User: One serine stands out on this target, the one in the Asp-Ser-Leu motif where acyl carrier proteins carry their prosthetic group. The target is the acyl carrier protein from Candidatus Borkfalkia ceftriaxoniphila, and the binder is a nanobody. Here are the two chains, each numbered sequentially from its first residue.
Target: MEAENTVRNIVWQNCNGGEMPELDTELKDLNLDSLSFIAVIVGLEEAFGFEFKDEELNVYGYRTVRDLLSRVQKSREDITCII
Starting nanobody: QVQLVESGGGVVQPGRSLRLSCAASGSIDSIAKMGWYRQAPGKQRELVASILIRGGRINYADSVKGRFTISRDNSKNTMYLQMNSLKPEDTAVYYCYAIVLRYEDDYFEGAGRYWGQGTQVTVSS

The predicted pose of the binder on its target:
């Protein structure tokens, strides 16, 4: 719940205005250019304390906002496995 | 392609200052983010400071806030890290890095991280 809202807010801050995106909103419908997409990625890294792999820095690897949330949630599981 | 070259490292006493430089060359107009990481022996690499090119948002690690300042020159080819009030725990190899956009046939293809060779900073009495 908190992570969901954080991800939605980060995406929203890097869009051309409008309403806060829903989880099922497709990223292509948000008109994110390449720099805005990287700003989203960096925002997620900073907020959740992990780094995306280089191959994950591609907008076409994510269809919806939910896909970004799922990737963030996977990083939290990976940290648990390390411990 | 981007090449990053660090300079300005050295050995200093606690409480002193150093200024690190990172010169960028190549496809510099495709840089989306620049920053500094450091790695001490036996420790994981950690973010020190970064600048997001769109909007200029700066981020610092908590351990360096108030002591370190990241900046860029007017040409945007060189980034600096001013390190004041240095402590022994700041001893590390400091790496400049950049996130660089990749394009194929004028379409955004993704991004990659590019790293400098590193410059040693040692804070010791």
């Amino acid at each position: 719940m908190e992570a969901e809202n954080t991800v939605r807010n980060i995406v929203w801050q890097n869009c051309n205005g409008g309403e806060m995106p829903e989880l099922d909103t497709e990223l292509k419908d948000l008109n994110l250019d390449s720099l805005s997409f990287i700003a989203v990625i960096v925002g997620l890294e900073e907020a959740f304390g992990f780094e995306f792999k280089d191959e994950e820095l591609n907008v076409y690897g994510y269809r919806t906002v939910r896909d970004l949330l799922s990737r963030v949630q996977k990083s939290r599981e990976d940290i648990t496995c390390i411990i | 392609q981007v090449q990053l070259v660090e300079s300005g490292g050295g050995v200093v006493q606690p409480g002193r200052s150093l200024r690190l430089s990172c010169a960028a060359s190549g496809s510099i107009d495709s840089i989306a983010k620049m920053g500094w990481y450091r790695q001490a022996p036996g420790k994981q690499r950690e973010l020190v400071a970064s600048i997001l090119i769109r909007g200029g948002r700066i981020n610092y690690a908590d351990s360096v806030k108030g002591r370190f300042t990241i900046s860029r020159d007017n040409s945007k080819n060189t980034m600096y890290l001013q390190m004041n009030s240095l402590k022994p725990e700041d001893t590390a190899v400091y790496y400049c890095y950049a996130i660089v956009l990749r394009y194929e046939d004028d379409y955004f293809e993704g991004a990659g991280r590019y790293w400098g060779q590193g410059t040693q900073v040692t804070v010791s009495s």
How does the nanobody sit around that serine?

Expert: The serine is the target's Ser34, at the start of a helix. In the model, the binder's CDR3 covers it: Leu101 packs on Ser34, Leu35 and Ile38, Tyr103 hydrogen-bonds to Ser34, and Phe108 packs on Ser34, Phe37 and Val59. CDR2 reaches along the same helix, with Arg54 at Asp33 and Arg57 at Glu46. On the other side, Arg113 meets the acidic residues Glu45 and Asp54. Structures and binding effects alike are computed, judged by how a model rates the interface, and none of them is measured.

User: Take Arg57 in CDR2, which forms a salt bridge with the target's Glu46. What does Arg57Ala do?

Expert: The design is much less likely to bind, by the model, so the parent stays as it is. No reliable placement of Ala57 on the target emerges. A likely reason is charge: alanine is small and neutral, so it cannot pair with Glu46 as arginine does.

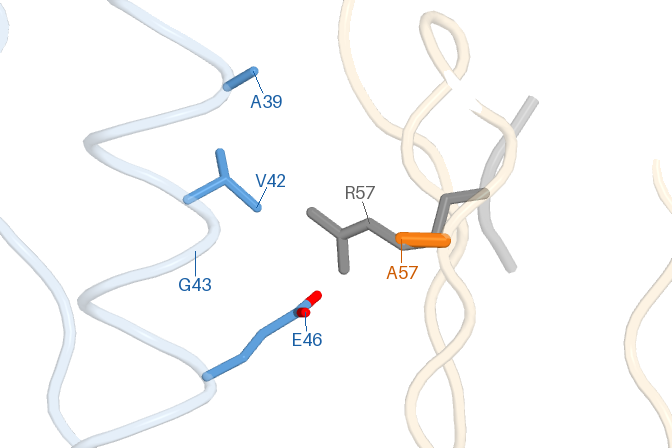
Close-up of Arg57Ala, with the old side chain in gray, the new one in orange and target residues Ala39, Val42, Gly43 and Glu46 in blue. In every panel, a dashed line is a polar contact in that particular model; the discussion ignores those that don't recur across predictions.

User: Arg54, also in CDR2, has a salt bridge with the target's Asp33, a hydrogen bond to Ser36 and packing on Leu35. What about Arg54Trp?

Expert: This mutation is predicted to be very harmful, and Arg54 remains in the parent. The model does not settle on a trustworthy position for Trp54. Tryptophan is large and aromatic but carries no charge, so the loss of the pairing with Asp33 probably matters.

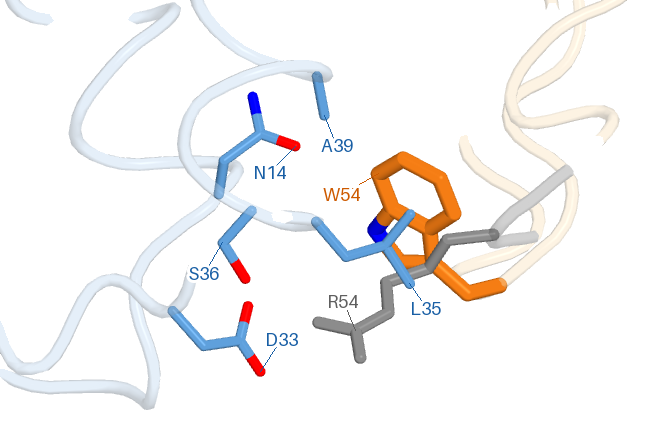
Close-up of Arg54Trp beside target residues Asp33, Leu35, Ser36 and Ala39.

User: Ala111 in CDR3 packs on the target's Leu57, and the two share a backbone-to-backbone hydrogen bond. Does a larger greasy side chain help there, as in Ala111Ile?

Expert: It is computed to be strongly unfavorable, and the parent keeps Ala111. How Ile111 would sit is left uncertain. The extra bulk may be hard to fit where the backbones run so close together.

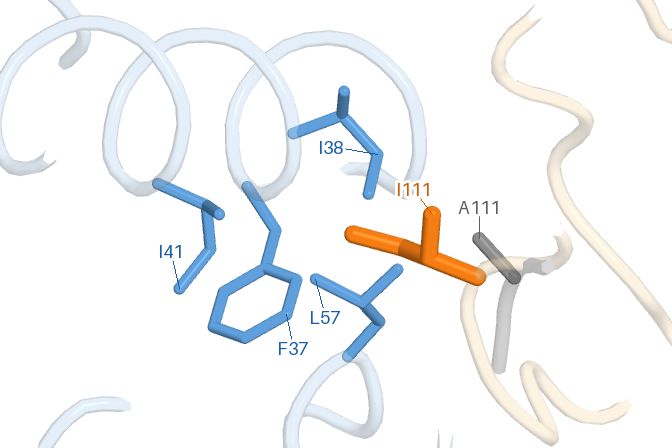
Close-up of Ala111Ile, laid onto the earlier design's pose, with target residues Phe37, Ile38, Ile41 and Leu57.

User: Valine is a little smaller than isoleucine. With the same Ala111 contacts at stake, how does Ala111Val fare?

Expert: The modelled interface deteriorates badly here too, and the mutation is not carried forward. Val111 has no dependable modelled contacts. As with isoleucine, its size beside Leu57 is the plausible problem.

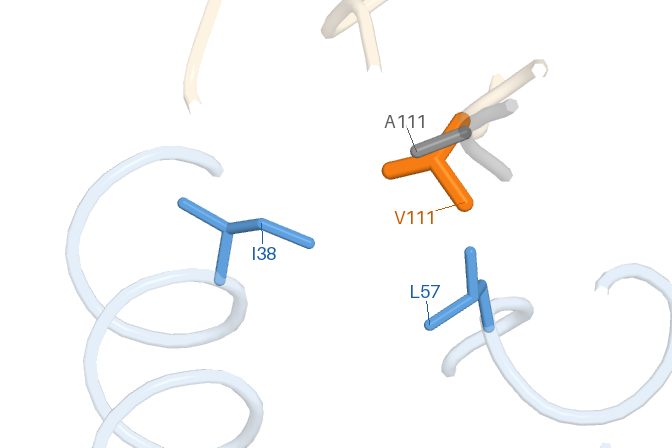
Close-up of Ala111Val near target residues Ile38 and Leu57.

User: Ile99 in CDR3 packs on the target's Ile38. What happens with Ile99Tyr?

Expert: The design is more likely to bind, by the model, and Tyr99 joins the parent. The new side chain packs on Val42 and hydrogen-bonds to Glu45, while the packing on Ile38 is no longer seen. Tyrosine has both an aromatic ring and a polar hydroxyl, which may suit a spot with a greasy residue next to an acidic one.

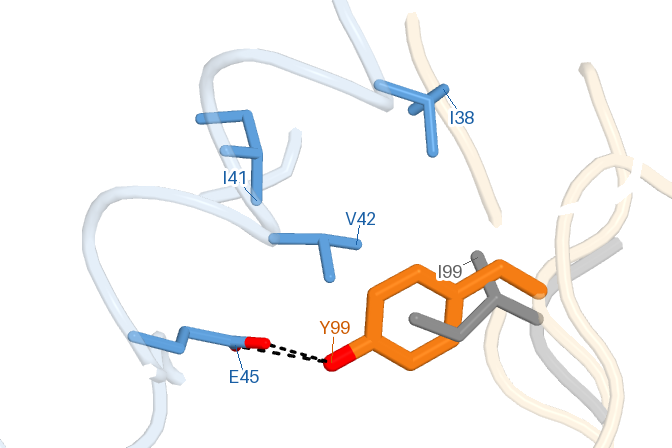
Close-up of Ile99Tyr with target residues Ile38, Ile41, Val42 and Glu45.

User: Now two mutations together on the Tyr99 parent: Ser50Leu in CDR2 and Tyr107Pro in CDR3. Ser50 only grazes the target's Glu46, and Tyr107 has no lasting contact with the target. Is the pair harmless?

Expert: No, the pair is predicted to be severely harmful, and neither mutation is kept. Neither Leu50 nor Pro107 is placed with confidence. The old contacts were too slight to explain so large a drop, and the two changes cannot be told apart. Proline does restrict a backbone, so a disturbed CDR3 is one possibility.

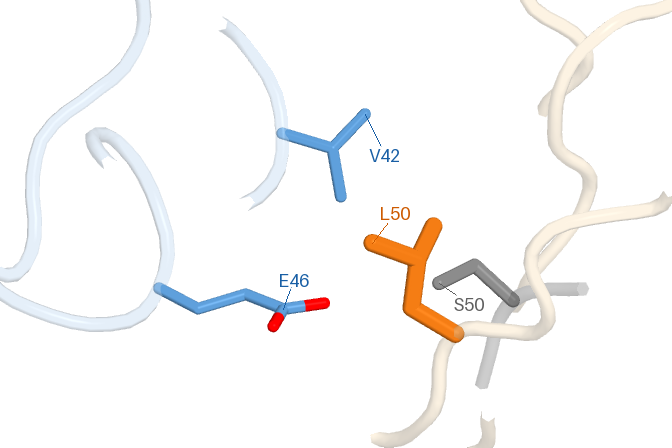
Close-up of Ser50Leu near target residues Val42 and Glu46.

User: Leu101 in CDR3 packs on the target's Ser34, Leu35 and Ile38, right at the motif. What does Leu101Val do?

Expert: By the model, this design is far less likely to bind, so Leu101 stays. Val101 has no well-defined place at the interface. Valine is also greasy but shorter, so it may fill this patch less well.

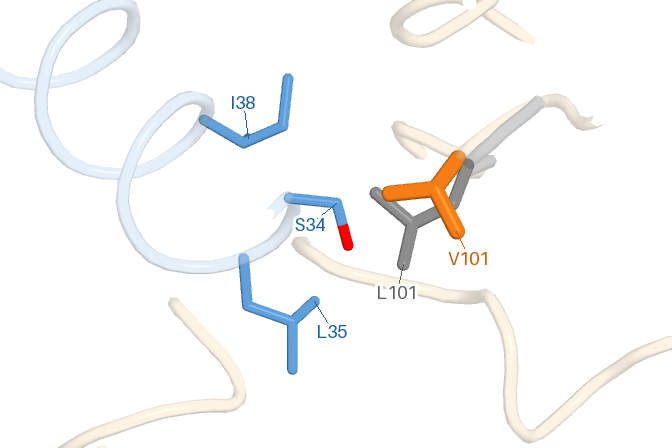
Close-up of Leu101Val with target residues Ser34, Leu35 and Ile38.

User: And a long, charged side chain at the same place, Leu101Lys, where leucine packs on Ser34, Leu35 and Ile38?

Expert: It is computed to be highly unfavorable, and the parent does not change. Lys101 still packs on Ser34 and Leu35 but no longer on Ile38. Tyr99 and Ala111 now pack on Ile38, and Arg113 on Leu57, while Tyr37 loses its hydrogen bond to Glu51 and Leu52 its packing on Ala39. A charged side chain is probably a poor match for a largely greasy patch.

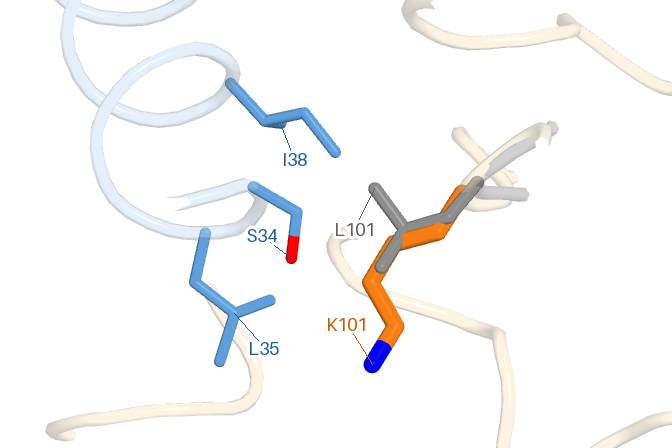
Close-up of Leu101Lys with target residues Ser34, Leu35 and Ile38.

User: Asn59 in CDR2 packs on the target's Glu46, and Gly110 in CDR3 lightly brushes Leu57, Asn58 and Val59. What about Asn59Lys with Gly110Leu?

Expert: The modelled interface deteriorates sharply, and both mutations are dropped. The model is unsure where Lys59 and Leu110 belong. Lysine's positive charge ought to be compatible with Glu46, so leucine's added bulk at a glycine is the more obvious suspect, but the pair does not separate them.

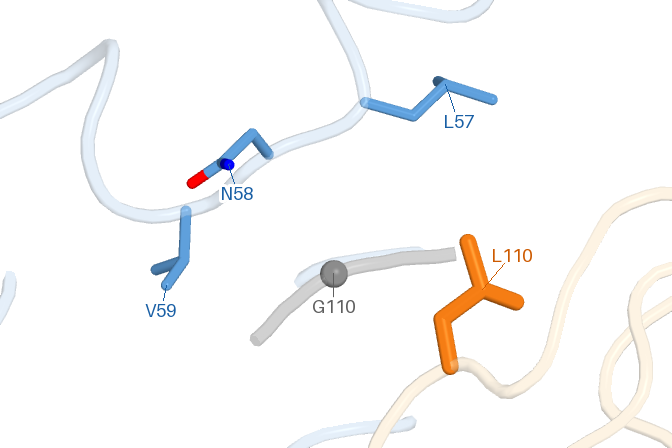
Close-up of Gly110Leu, laid onto the earlier design's pose, with target residues Leu57, Asn58 and Val59.

User: Next to each other in CDR3 are Gly112, with no steady contact, and Arg113. In this parent Arg113 has salt bridges with the target's Glu45 and Asp54, packs on Glu51 and hydrogen-bonds to the backbone of Phe52. What do Gly112Ser and Arg113Lys do together?

Expert: The pair is predicted to be helpful, and both mutations enter the parent. Lys113 makes its salt bridge with Glu51 instead, keeps the hydrogen bond to Phe52's backbone, and packs on Glu51, Asp54 and Leu57. Ser112 still has no steady contact, but Arg102 gains a hydrogen bond to Leu57's backbone. Lysine keeps the positive charge that this acidic edge seems to favor. How much each mutation contributes is unknown.

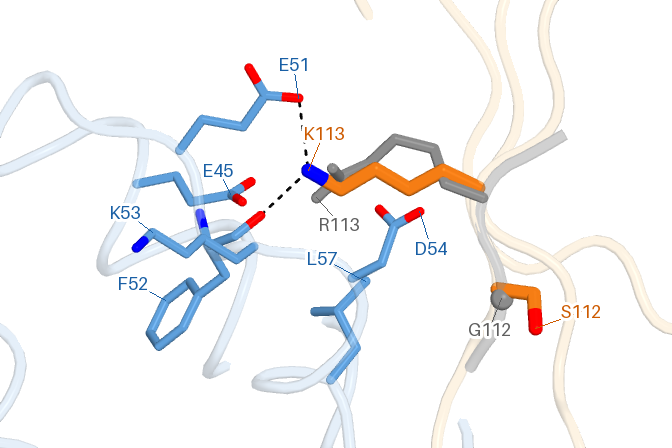
Close-up of Arg113Lys and Gly112Ser with target residues Glu45, Glu51, Phe52, Asp54 and Leu57.

User: Ala32 in CDR1 packs on the target's Ile38. It is already small, so does Ala32Gly matter?

Expert: The design is less likely to bind, by the model, and Ala32 is retained. Gly32 makes only glancing contact with Leu35 and Ile38. Glycine has no side chain to offer Ile38, which probably accounts for some of the loss.

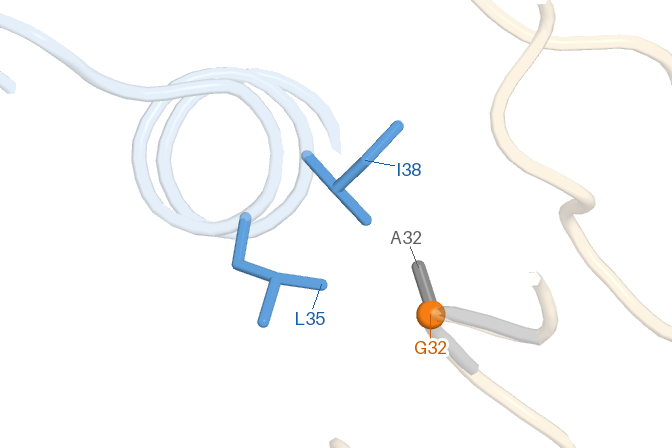
Close-up of Ala32Gly with target residues Leu35 and Ile38.

User: Phe108 in CDR3 packs on the target's Ser34, Phe37 and Val59. Lys113 has its salt bridge with Glu51, its hydrogen bond to Phe52's backbone and its packing on Glu51, Asp54 and Leu57. How do Phe108Gln and Lys113His do together?

Expert: They are computed to be very unfavorable as a pair, and the parent keeps both old residues. No convincing arrangement is found for Gln108 or His113. Glutamine is polar where phenylalanine was greasy, and histidine is less reliably charged than lysine, so either could contribute. This design cannot say which does.

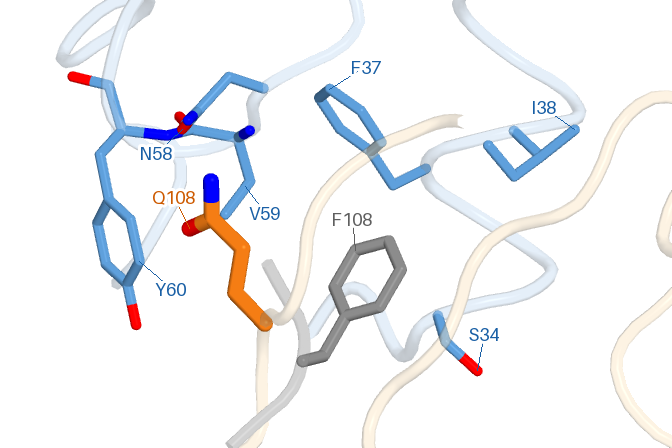
Close-up of Phe108Gln, laid onto the earlier design's pose, with target residues Ser34, Phe37, Val59 and Tyr60.

User: Back to Arg57 and its salt bridge with the target's Glu46. Methionine is longer than alanine but still uncharged. What does Arg57Met do?

Expert: It is predicted to be harmful, and Arg57 remains. Met57 makes no steady contact with the target, and Lys113 loses its packing on Glu51. Like alanine, methionine cannot replace the charge pairing with Glu46, which is the likeliest reason.

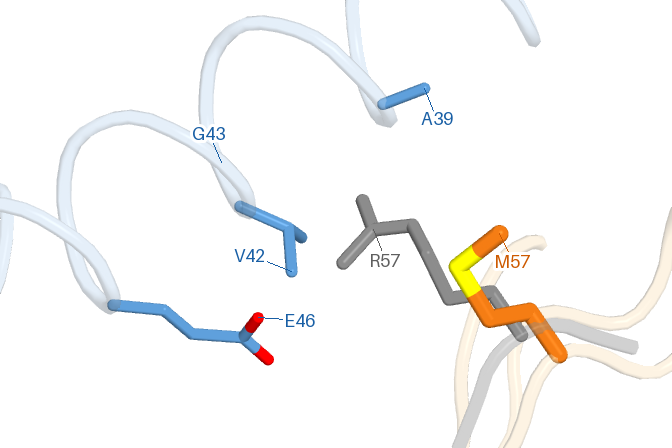
Close-up of Arg57Met with target residues Ala39, Val42, Gly43 and Glu46.

User: Consider Arg102Leu with Ala111Arg, both in CDR3. Arg102 hydrogen-bonds to the backbone of the target's Leu57, and Ala111 packs on Leu57 and shares a backbone hydrogen bond with it. Could a new arginine make up for the lost one?

Expert: Not according to the prediction: the modelled interface deteriorates, and neither mutation is adopted. Arg111 does form salt bridges with Glu45, Glu51 and Asp54 and a hydrogen bond to Phe52's backbone, but Leu102 touches nothing steadily. The whole pose shifts. Ser50 gains a hydrogen bond to Glu46 and Tyr103 packs on Phe37 and Ile38, while Ala32 loses Ile38, Lys33 its salt bridge with Glu45, and Leu52 its packing on Ala39. The new charge pairs apparently do not repay the rearrangement, though the two mutations cannot be judged separately.

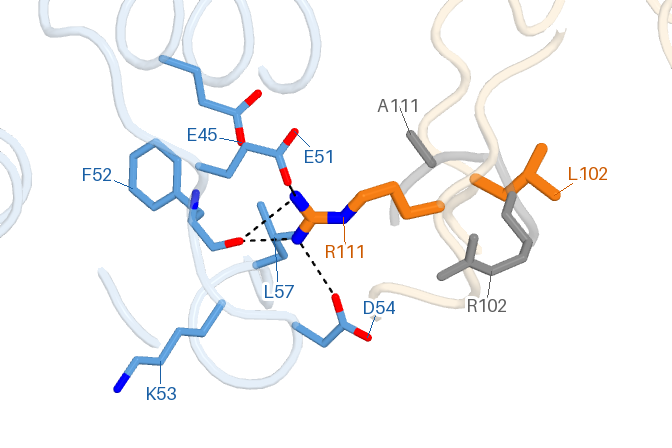
Close-up of Ala111Arg and Arg102Leu, with the old binder laid onto the new pose, and target residues Glu45, Glu51, Phe52, Asp54 and Leu57.

User: What if Arg57, paired with the target's Glu46, becomes lysine while Phe108, packed on Ser34, Phe37 and Val59, becomes valine? That is Arg57Lys with Phe108Val.

Expert: The design is far less likely to bind, by the model, and the parent is unchanged. Neither Lys57 nor Val108 gets a confident placement. Lysine preserves the charge, whereas valine is smaller than phenylalanine and not aromatic, so position 108 may be the weaker point. That is only a suspicion, as the mutations come together.

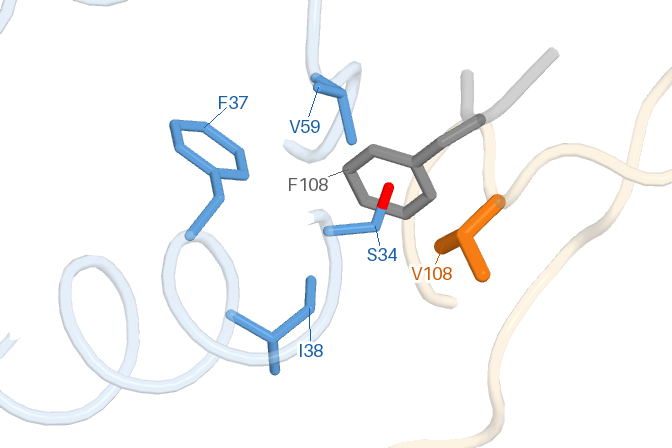
Close-up of Phe108Val with target residues Ser34, Phe37, Ile38 and Val59.

User: Tyrosine would keep the ring at position 108. How does Phe108Tyr do alongside Lys113Arg? Phe108 packs on the target's Ser34, Phe37 and Val59, and Lys113 pairs with Glu51, hydrogen-bonds to Phe52's backbone and packs on Glu51, Asp54 and Leu57.

Expert: This pair is predicted to be strongly harmful, so neither is kept. Tyr108 holds the same packing and adds a hydrogen bond to Leu57's backbone. Arg113 keeps its bond to Phe52's backbone but pairs with Asp54 rather than Glu51. Arg102 loses its hydrogen bond to Leu57's backbone, and Glu109 loses a backbone-to-backbone one with Val59. Those losses may outweigh the gain, but their source is unclear from this pair.

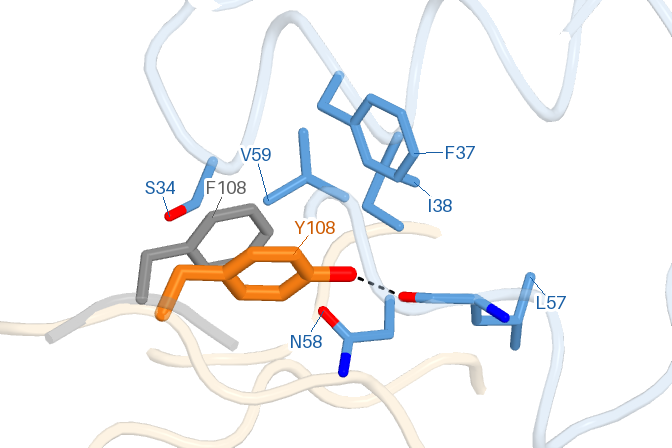
Close-up of Phe108Tyr with target residues Ser34, Phe37, Leu57, Asn58 and Val59.

User: Then take Phe108Tyr alone, with Lys113 left in place. The old phenylalanine packs on the target's Ser34, Phe37 and Val59 as before.

Expert: On its own, the mutation is still computed to be highly unfavorable, and Phe108 stays. Tyr108 packs on Ser34 and Val59 but not Phe37, and hydrogen-bonds to Leu57's backbone. Tyr107 gains packing on Tyr60, yet the same bonds from Arg102 and Glu109 disappear. Tyrosine alone is therefore enough for a large predicted loss. Its added polar hydroxyl may be unwelcome in this greasy pocket.

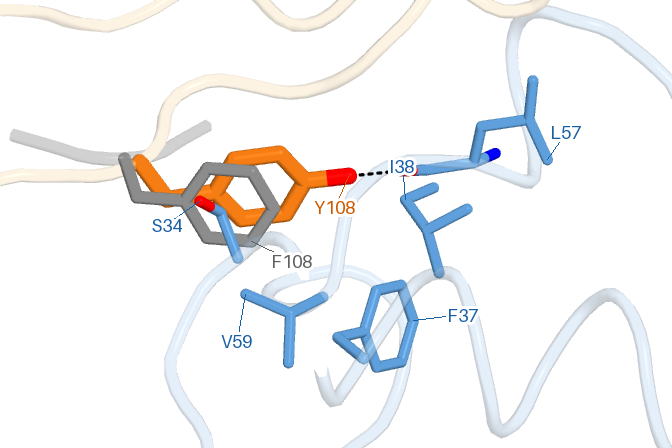
Close-up of Phe108Tyr as a single mutation, with target residues Ser34, Phe37, Leu57 and Val59.

User: Tyr99 in the parent packs on the target's Val42 and Glu45 and hydrogen-bonds to Glu45. Is that ring needed, or does Tyr99Met do as well?

Expert: It is predicted to be harmless, with no real difference either way, and the parent keeps Tyr99. Met99 packs on Ile38 instead, while Lys113 loses its packing on Glu51 and its salt bridge there. Methionine is flexible and greasy, so its contact with Ile38 may offset what is lost.

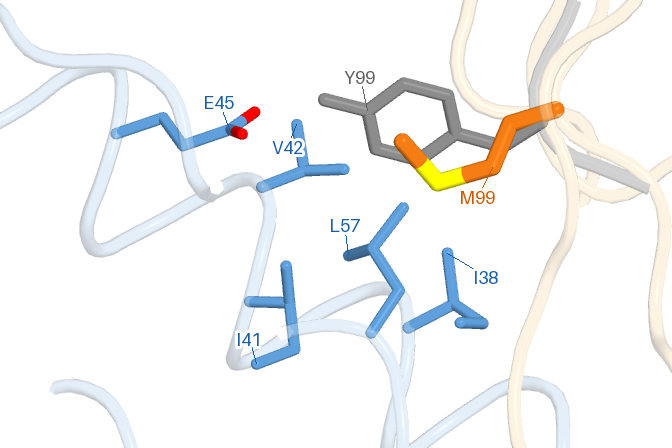
Close-up of Tyr99Met with target residues Ile38, Ile41, Val42 and Glu45.

User: Lys33 in CDR1 packs on the target's Val42 and has a salt bridge with Glu45. What does Lys33His do?

Expert: The modelled interface improves, and His33 is carried into the parent. His33 still packs on Val42, but the salt bridge with Glu45 is gone, and Lys113 no longer packs on Glu51. These contacts do not explain the gain, since they show only losses.

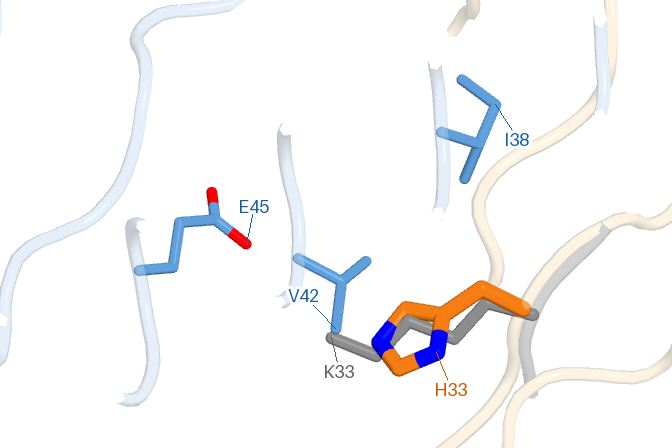
Close-up of Lys33His with target residues Ile38, Val42 and Glu45.

User: Which design is the best overall, then, and what does it contain?

Expert: It is the parent as it now stands, with Lys33His, Ile99Tyr, Gly112Ser and Arg113Lys. By the model, it is far more likely to bind than the starting nanobody.
Best design: QVQLVESGGGVVQPGRSLRLSCAASGSIDSIAHMGWYRQAPGKQRELVASILIRGGRINYADSVKGRFTISRDNSKNTMYLQMNSLKPEDTAVYYCYAYVLRYEDDYFEGASKYWGQGTQVTVSS

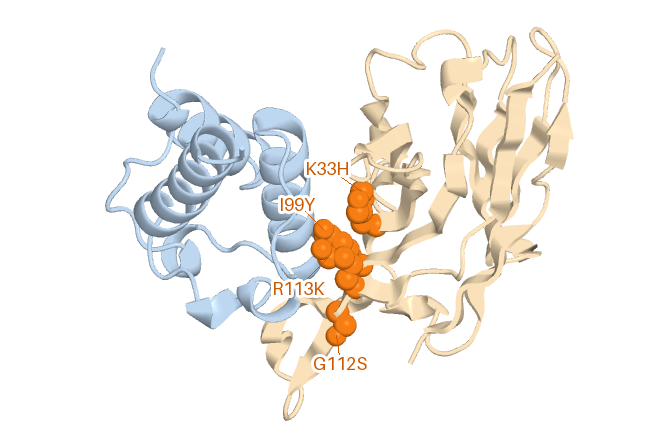
The whole final complex, with the target in pale blue, the binder in pale orange and the side chains that differ from the start as orange spheres.

User: What does this target want from a binder?

Expert: The predictions favor a greasy core around Ser34, framed by positive charges. At the core, position 101 wants leucine: both the shorter valine and the charged lysine are predicted to cost a lot. Position 108 wants phenylalanine. Tyrosine fails there even alone, while glutamine and valine were tried only with other changes. Alanine at 32 is favored over glycine, for its small contact with Ile38.

Around that core, arginine at 57 suits Glu46, and uncharged alanine or methionine is best avoided. Lysine there remains unresolved. Arginine at 54 suits Asp33 and Ser36, and tryptophan is a poor substitute. At 113, lysine facing Glu51 belongs to a favorable pair with serine at 112, so its own share is uncertain.

Where CDR3 runs beside Leu57, position 111 should stay small: isoleucine and valine are both predicted to be very harmful, and arginine, tried with a change at 102, comes with a shifted pose. Position 99 is more forgiving, with tyrosine favored over isoleucine and methionine about equal to tyrosine. Histidine at 33 is favored over lysine, for reasons the contacts leave open. So an extra salt bridge is not a sure gain here, and keeping the close fit around Ser34 and Leu57 looks like the safer guide.